A minibinder against a Clostridiaceae NUDIX domain protein

The surface this binder covers is mostly an exposed stretch of strand, rich in aromatic side chains, with an isoleucine in the adjoining loop and a tyrosine and serine off to one side. It belongs to a NUDIX domain-containing protein from a Clostridiaceae bacterium. The structures and the changes in binding described here are all computed, not measured.

The target sequence: MLQQNCAGGIVFYKKQVLLTQNEKNEWSFPKGRIRGDRTPEQTALDSVLSDTGVNGEILNMAGTTSYEFFSIGRQCPVRNHVIWYTMLSHSDETDAADLHGVVRAVFFDFKEAIKQVTYSQDKSILMMAWQQFTE

The starting binder, 80 residues long: MLSPAERELLRAVRLFAEWARRRGFRVEIALGDPPYRRLTSSDEDSTIYIPFADLRIGEEKIVPVTLNGRSLTLVITRIQ

Co-folded model of the target and the binder:
Amino acid sequence: MLQQNCAGGIVFYKKQVLLTQNEKNEWSFPKGRIRGDRTPEQTALDSVLSDTGVNGEILNMAGTTSYEFFSIGRQCPVRNHVIWYTMLSHSDETDAADLHGVVRAVFFDFKEAIKQVTYSQDKSILMMAWQQFTE
Amino acid sequence: MLSPAERELLRAVRLFAEWARRRGFRVEIALGDPPYRRLTSSDEDSTIYIPFADLRIGEEKIVPVTLNGRSLTLVITRIQ
């Protein structure tokens, strides 16, 4: 089993939350692999920008998630560890990066975002980020 | 006769099916063409994420997979 470290952003604009939709119709948050000497913070900011066109400003670390997936290309299971940052955007304009498998990038009202997010683990981290954002 | 790319994809699917079976999932290859959608990502990182808590027993998930320009559609069923 391979180990993978990622960082991503839970981005707020007013009371709206940025979600990305992949080619499997799954809604989640923008993230990317931490590579080289890049920090998790820089990785999260770069991934949000490159996946969605959104310039985020980190407010705080929201938490971490960990899960397993199977990589068809690597032909093995991968344990993925993700560091999540709460971020602020000053705009709701998006530009989904189709070359990164991002079919759509959309700001949803928070209550709708909770319903749209595909996986329960992502719903949990969104709730944590929301609590921190509204404090 | 299967091409090298087709053999590689089937090998990857077989390995995934073994991994999934140990987690209480049955994997089947759907007959016919996969549901068409615009594919804009590289097939180098086709991934399958099935959180056990998000599927009920008997529930199915349809997952397209691609490797080296070849595609299959999988039907993944939670059985335990």

The binder's first helix lays A12, L15, F16 and W19 over the target's F69, F70, I72, Q75 and P77. A binder loop runs alongside the strand, with S46 and I48 hydrogen bonding, backbone to backbone, to target I72 and F70. Farther along, binder Y49, P51 and D54 meet target Y119 and S120. Each step makes several swaps in the working design, the best binder so far, and is judged against it.

The first step brings Y36->E, I48->V and I76->V, and predicted affinity improves. Only position 48 sits at the interface, where valine keeps both the backbone bond to target F70 and the contact with I72. Binder L39 and T40 let go of target E23. These contacts don't explain the gain, but all three swaps enter the working design.

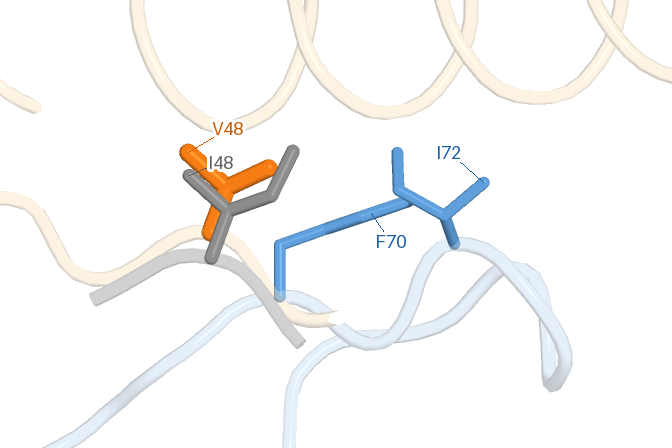
Binder swap I48->V beside target F70 and I72, with the old side chain gray, the new one orange and target residues blue. The close-ups each come from a single predicted structure, whose polar contacts are dashed; the text counts only contacts that most of the models share.

Next come W19->A and S46->A, and the predicted consequence is a large loss. The binder can no longer be placed reliably. Its W19 had spread across target E68, F69, F70 and P77, which a methyl group cannot do. That is the likelier cause, since alanine at 46 could still make the backbone bond to target I72.

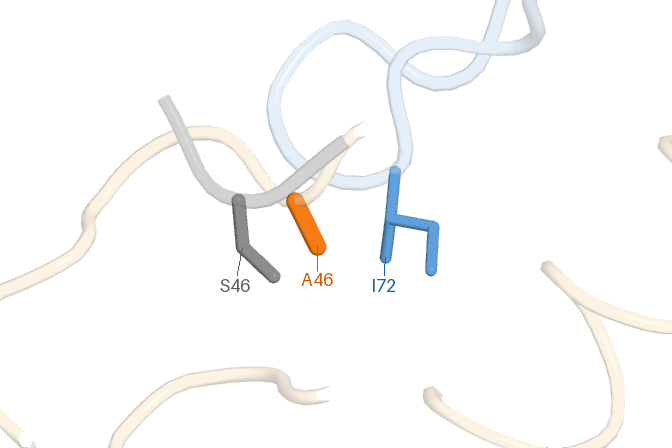
Binder swap S46->A, shown with target I72.

When L15->M, D43->G and L67->E go in, predicted binding declines. Methionine keeps the leucine's contacts with target F70 and Q75, and position 43 has no lasting partner. Binder L67, on the second strand, had leaned on target I72, which the glutamate only grazes. A charge probably makes a poor cover for that hydrophobic side chain.

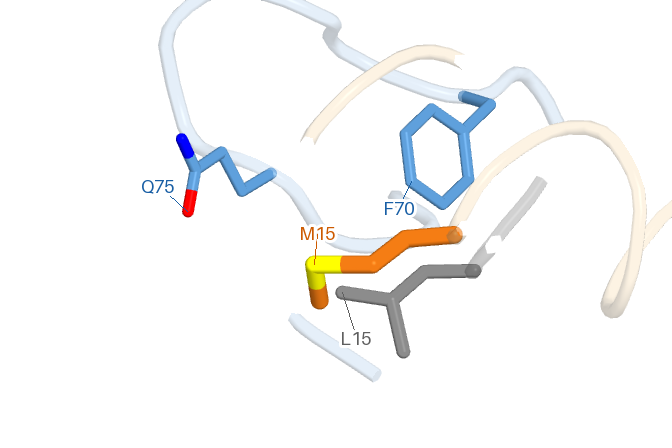
Binder swap L15->M against target F70 and Q75.

With F16->L, D43->M and Y49->P, the modelled interaction is severely undermined, and no dependable complex emerges. Binder F16 had rested on target F70, and Y49 on target Y67, F69 and Y119. Both rings go at once, and proline also removes a backbone NH and constrains the loop, so either swap could be responsible.

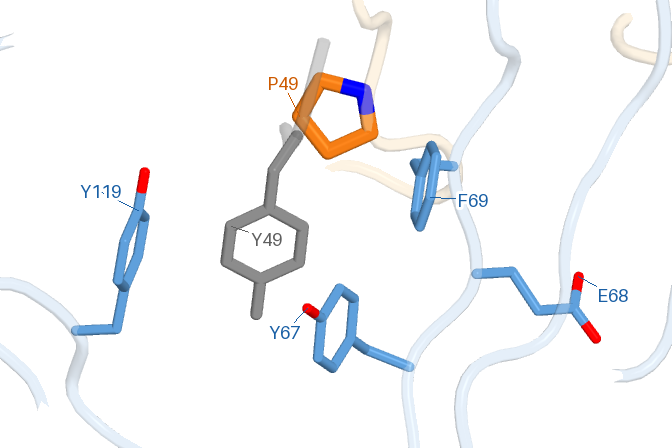
Binder swap Y49->P among target Y67, E68, F69 and Y119.

Given R11->G, A12->G and K61->R, the binder is expected to bind about as before. Binder positions 11 and 61 only brush target Q75 and Y119, before and after. Glycine at 12 loosens the alanine's hold on target I72 and Q75, and binder V65 and L67 leave I72 as F16 reaches it. The shifts may offset one another, and the working design stays unchanged.

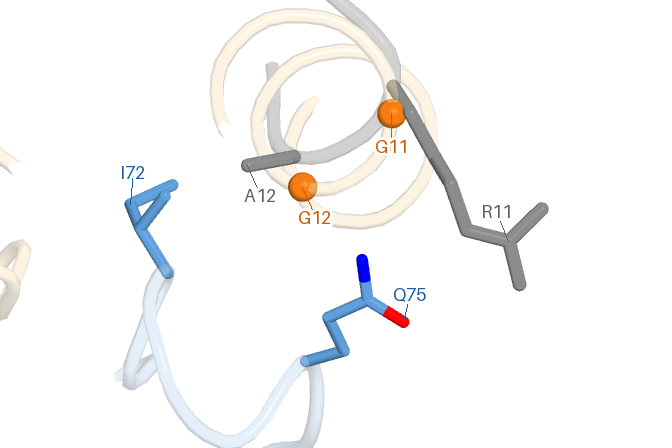
Binder swaps A12->G and R11->G near target I72 and Q75.

For E8->L, W19->N and E44->Y, predicted affinity is badly compromised. The binder's position becomes uncertain. Its E8 had only skimmed target Q75 and E44 had no regular partner, so suspicion again falls on W19. A small polar amide is a poor substitute for an indole lying over the target's phenylalanines and proline.

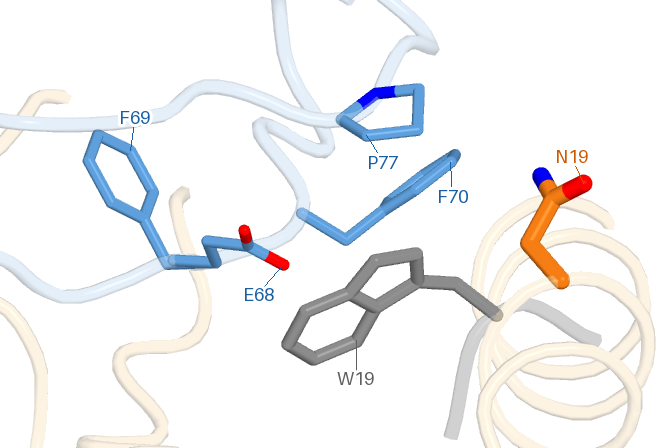
Binder swap W19->N with target E68, F69, F70 and P77.

The pair F16->Y and V65->A gives a loss in predicted complex formation. Tyrosine stays on target F70 and adds I72, while the alanine, on the binder's second strand, still reaches I72. The contacts offer no clear cause, though a hydroxyl may sit poorly in this nonpolar patch, or alanine may fill it less well.

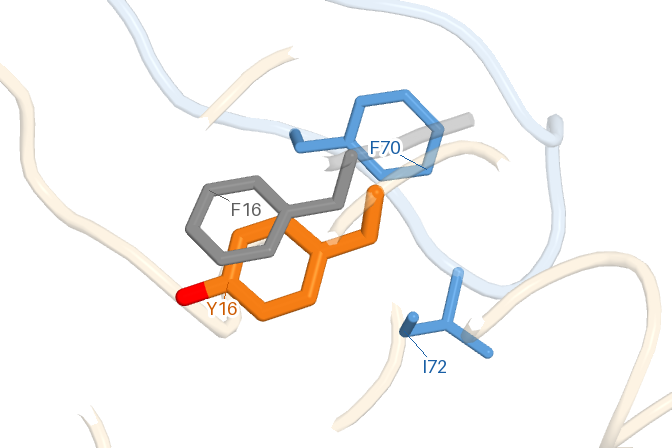
Binder swap F16->Y next to target F70 and I72.

Once R23->I, E44->R and V48->I are introduced, computed binding weakens. Isoleucine at 23, on the binder's helix, gives up the salt bridge to target E68, and binder L15 slips off target F70. Position 48 keeps its contacts and 44 stays clear of the target. The lost charge pair is a plausible cause, though undoing the valine may also count.

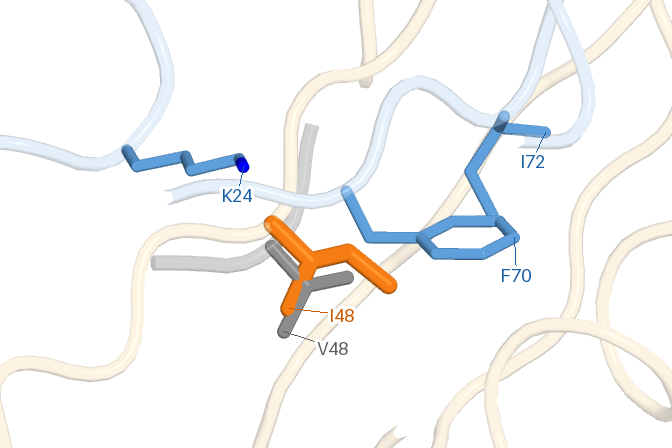
Binder swap V48->I alongside target K24, F70 and I72.

Through E8->S, S46->F and L67->Y, the predicted interaction is deeply undermined, leaving no trustworthy arrangement of the two chains. Binder S46 and L67 both lay against target I72. Larger aromatic rings at these positions may crowd it and pry open the backbone pairing.

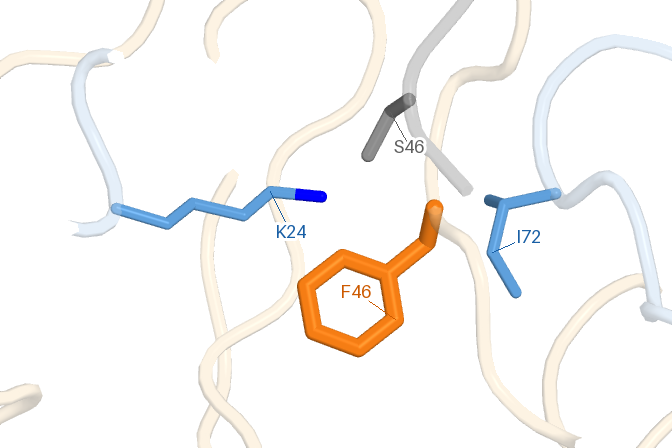
Binder swap S46->F near target K24 and I72.

With R11->K and L39->I, the binder is expected to hold on much as it did. Lysine keeps the charge and the same glancing contact with target Q75, while loop position 39 loses only a faint touch on target E23. Both seem peripheral, and neither swap is kept.

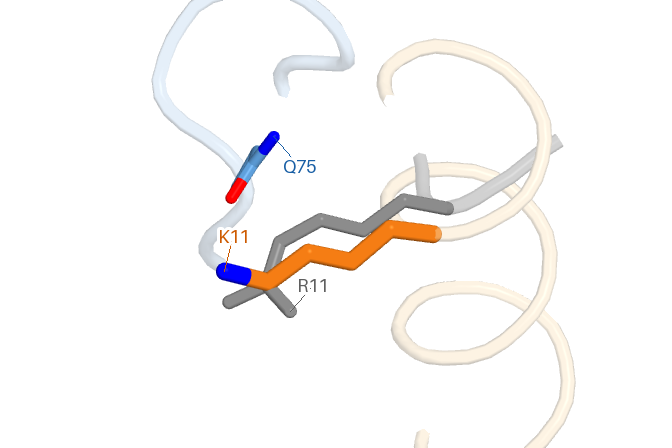
Binder swap R11->K beside target Q75.

After E8->N and L31->D, predicted affinity is improved. The binder's glutamate had hardly reached target Q75, whereas asparagine hydrogen bonds to it, with the backbone taking part too. An amide suits a glutamine partner, since each can donate and accept. Binder D31 stays off the target, though an indirect effect is possible. Both swaps join the working design.

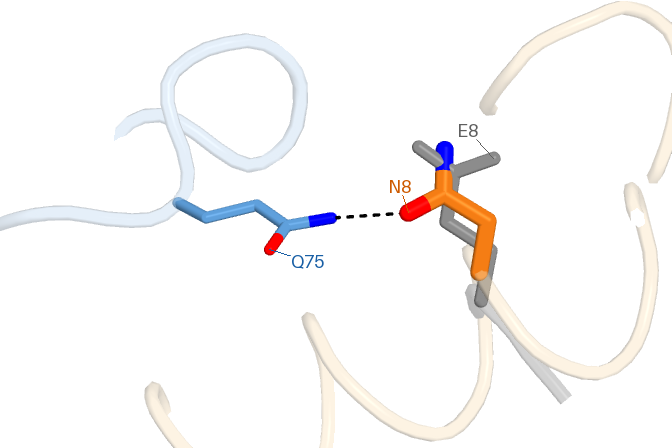
Binder swap E8->N facing target Q75.

Combining W19->L, T47->I and V48->F brings a steep predicted loss. The model cannot settle on a binding mode. Besides shrinking the tryptophan, this alters the paired loop, where binder T47 bonded to target K24 through the backbone and touched F69, and V48 fitted against I72. Extra bulk there could be as damaging as the lost indole.

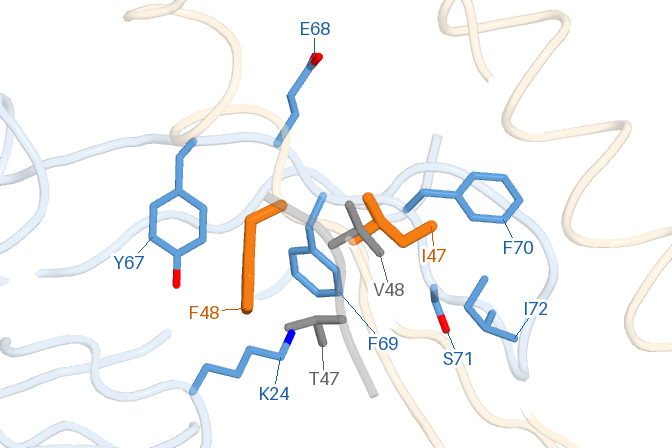
Binder swaps T47->I and V48->F along target K24 and Y67 through I72.

When A12->E and L15->I are made, predicted binding falls sharply, and the docking is again unreliable. Binder A12 was tucked against target I72 and Q75, probably a poor place for a carboxylate. Isoleucine at 15 branches close to the helix backbone and may not meet target F70 as leucine did.

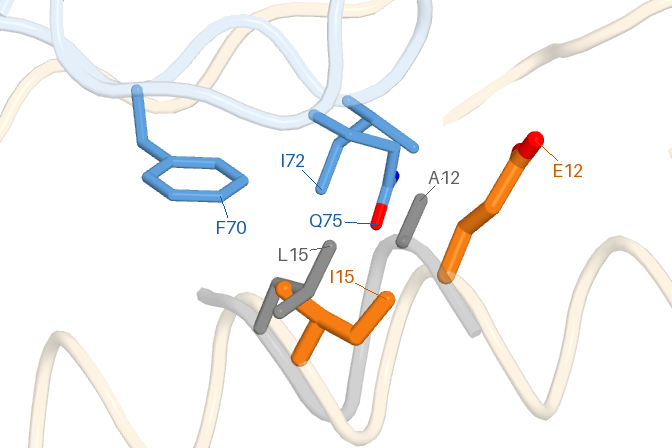
Binder swaps A12->E and L15->I with target F70, I72 and Q75.

Owing to F16->H and D54->N, the modelled interaction is undermined. Histidine touches target F70 and I72 but is more polar than phenylalanine. Binder D54 had hydrogen bonded to the side chain and backbone of target S120; asparagine merely hovers nearby, and binder P51 leaves target Y119. A carboxylate, with both oxygens accepting, probably suits this site better.

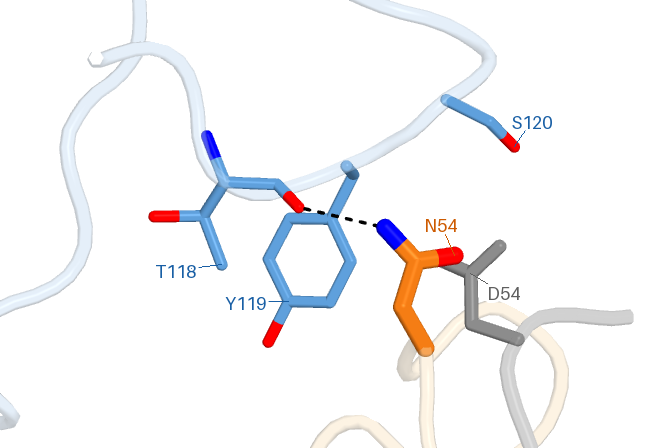
Binder swap D54->N by target T118, Y119 and S120.

Carrying A12->I, F16->Y and S42->G, the binder is expected to bind less avidly. Isoleucine still meets target I72 and Q75, tyrosine still meets F70, and 42 remains out of contact. However, binder N8 loses a hydrogen bond to target Q75, and Y49 parts from target Y119. Added bulk at 12 or 16 may be nudging the binder aside.

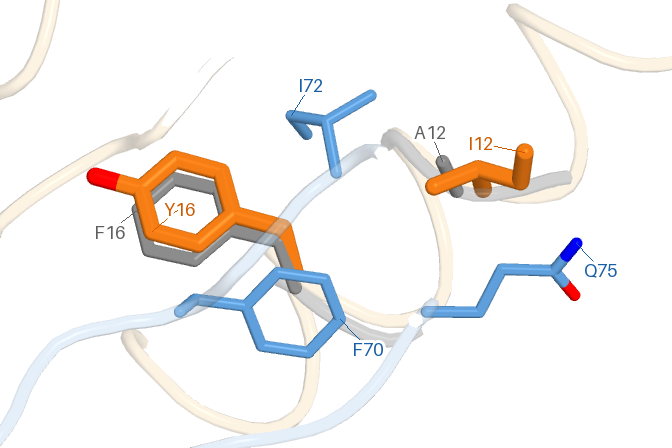
Binder swaps A12->I and F16->Y against target F70, I72 and Q75.

With S46->T, F52->K and A53->I, predicted affinity is greatly improved. Threonine keeps the backbone bond and contact with target I72; its methyl group may fit more snugly, and its branching favors an extended backbone. In the same binder loop, K52 stays off the target and I53 just grazes S120. Binder L15 and Y49 actually lose target F70 and F69, respectively, so the contacts don't account for so large a gain. All three swaps are carried forward.

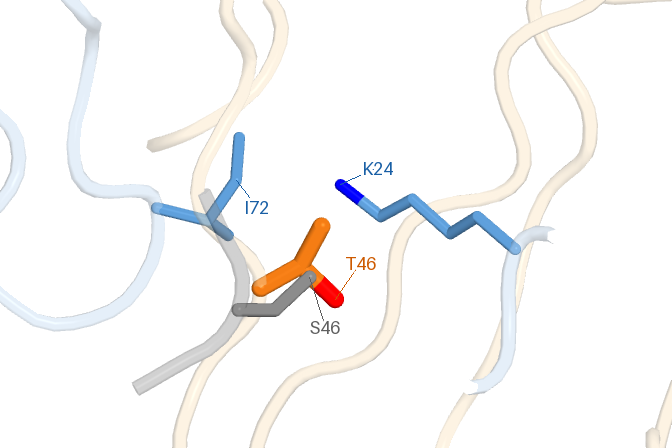
Binder swap S46->T beside target K24 and I72.

For T46->S and T47->V, the predicted result is a heavy loss. Serine now only skirts target F70, S71 and I72, without the backbone bond. Valine keeps target F69 but loses the bond to K24. Serine paired well in earlier designs, so removing the hydroxyl at 47 may have helped unsettle the loop.

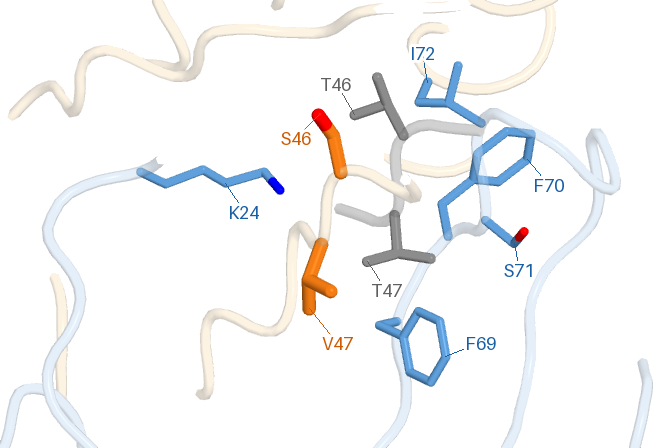
Binder swaps T47->V and T46->S with target K24, F69, F70, S71 and I72.

The best design therefore carries E8->N, L31->D, Y36->E, S46->T, I48->V, F52->K, A53->I and I76->V. It is predicted to bind far better than the start, with a confidently modelled interface.

Its sequence: MLSPAERNLLRAVRLFAEWARRRGFRVEIADGDPPERRLTSSDEDTTVYIPKIDLRIGEEKIVPVTLNGRSLTLVVTRIQ

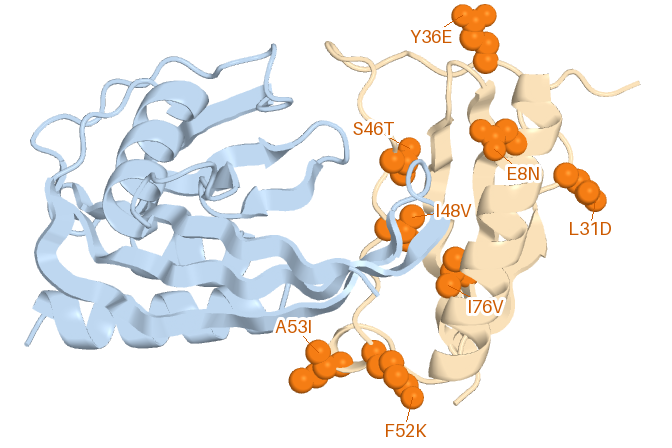
The whole final complex, target pale blue and binder pale orange, with side chains that differ from the start as orange spheres.

No swap was tested alone, so the lessons are inferences. The predictions favor a binder that pairs its backbone with target F70 and I72 through compact, branched residues, T46 and V48, with T47 bonding to target K24. They favor broad nonpolar cover for the target's aromatics: binder W19 over F69, F70 and P77, F16 on F70, and Y49 against Y67 and Y119. Target I72 is best surrounded by modest hydrophobic side chains, such as binder A12, V65 and L67. At the edges, the preference is for an amide at binder position 8 for target Q75 and a carboxylate at 54 for target S120, while 11 and 61 appear tolerant. The predictions argue against shrinking W19, replacing F16, putting proline at 49, and bringing negative charge or large rings up against the target's I72.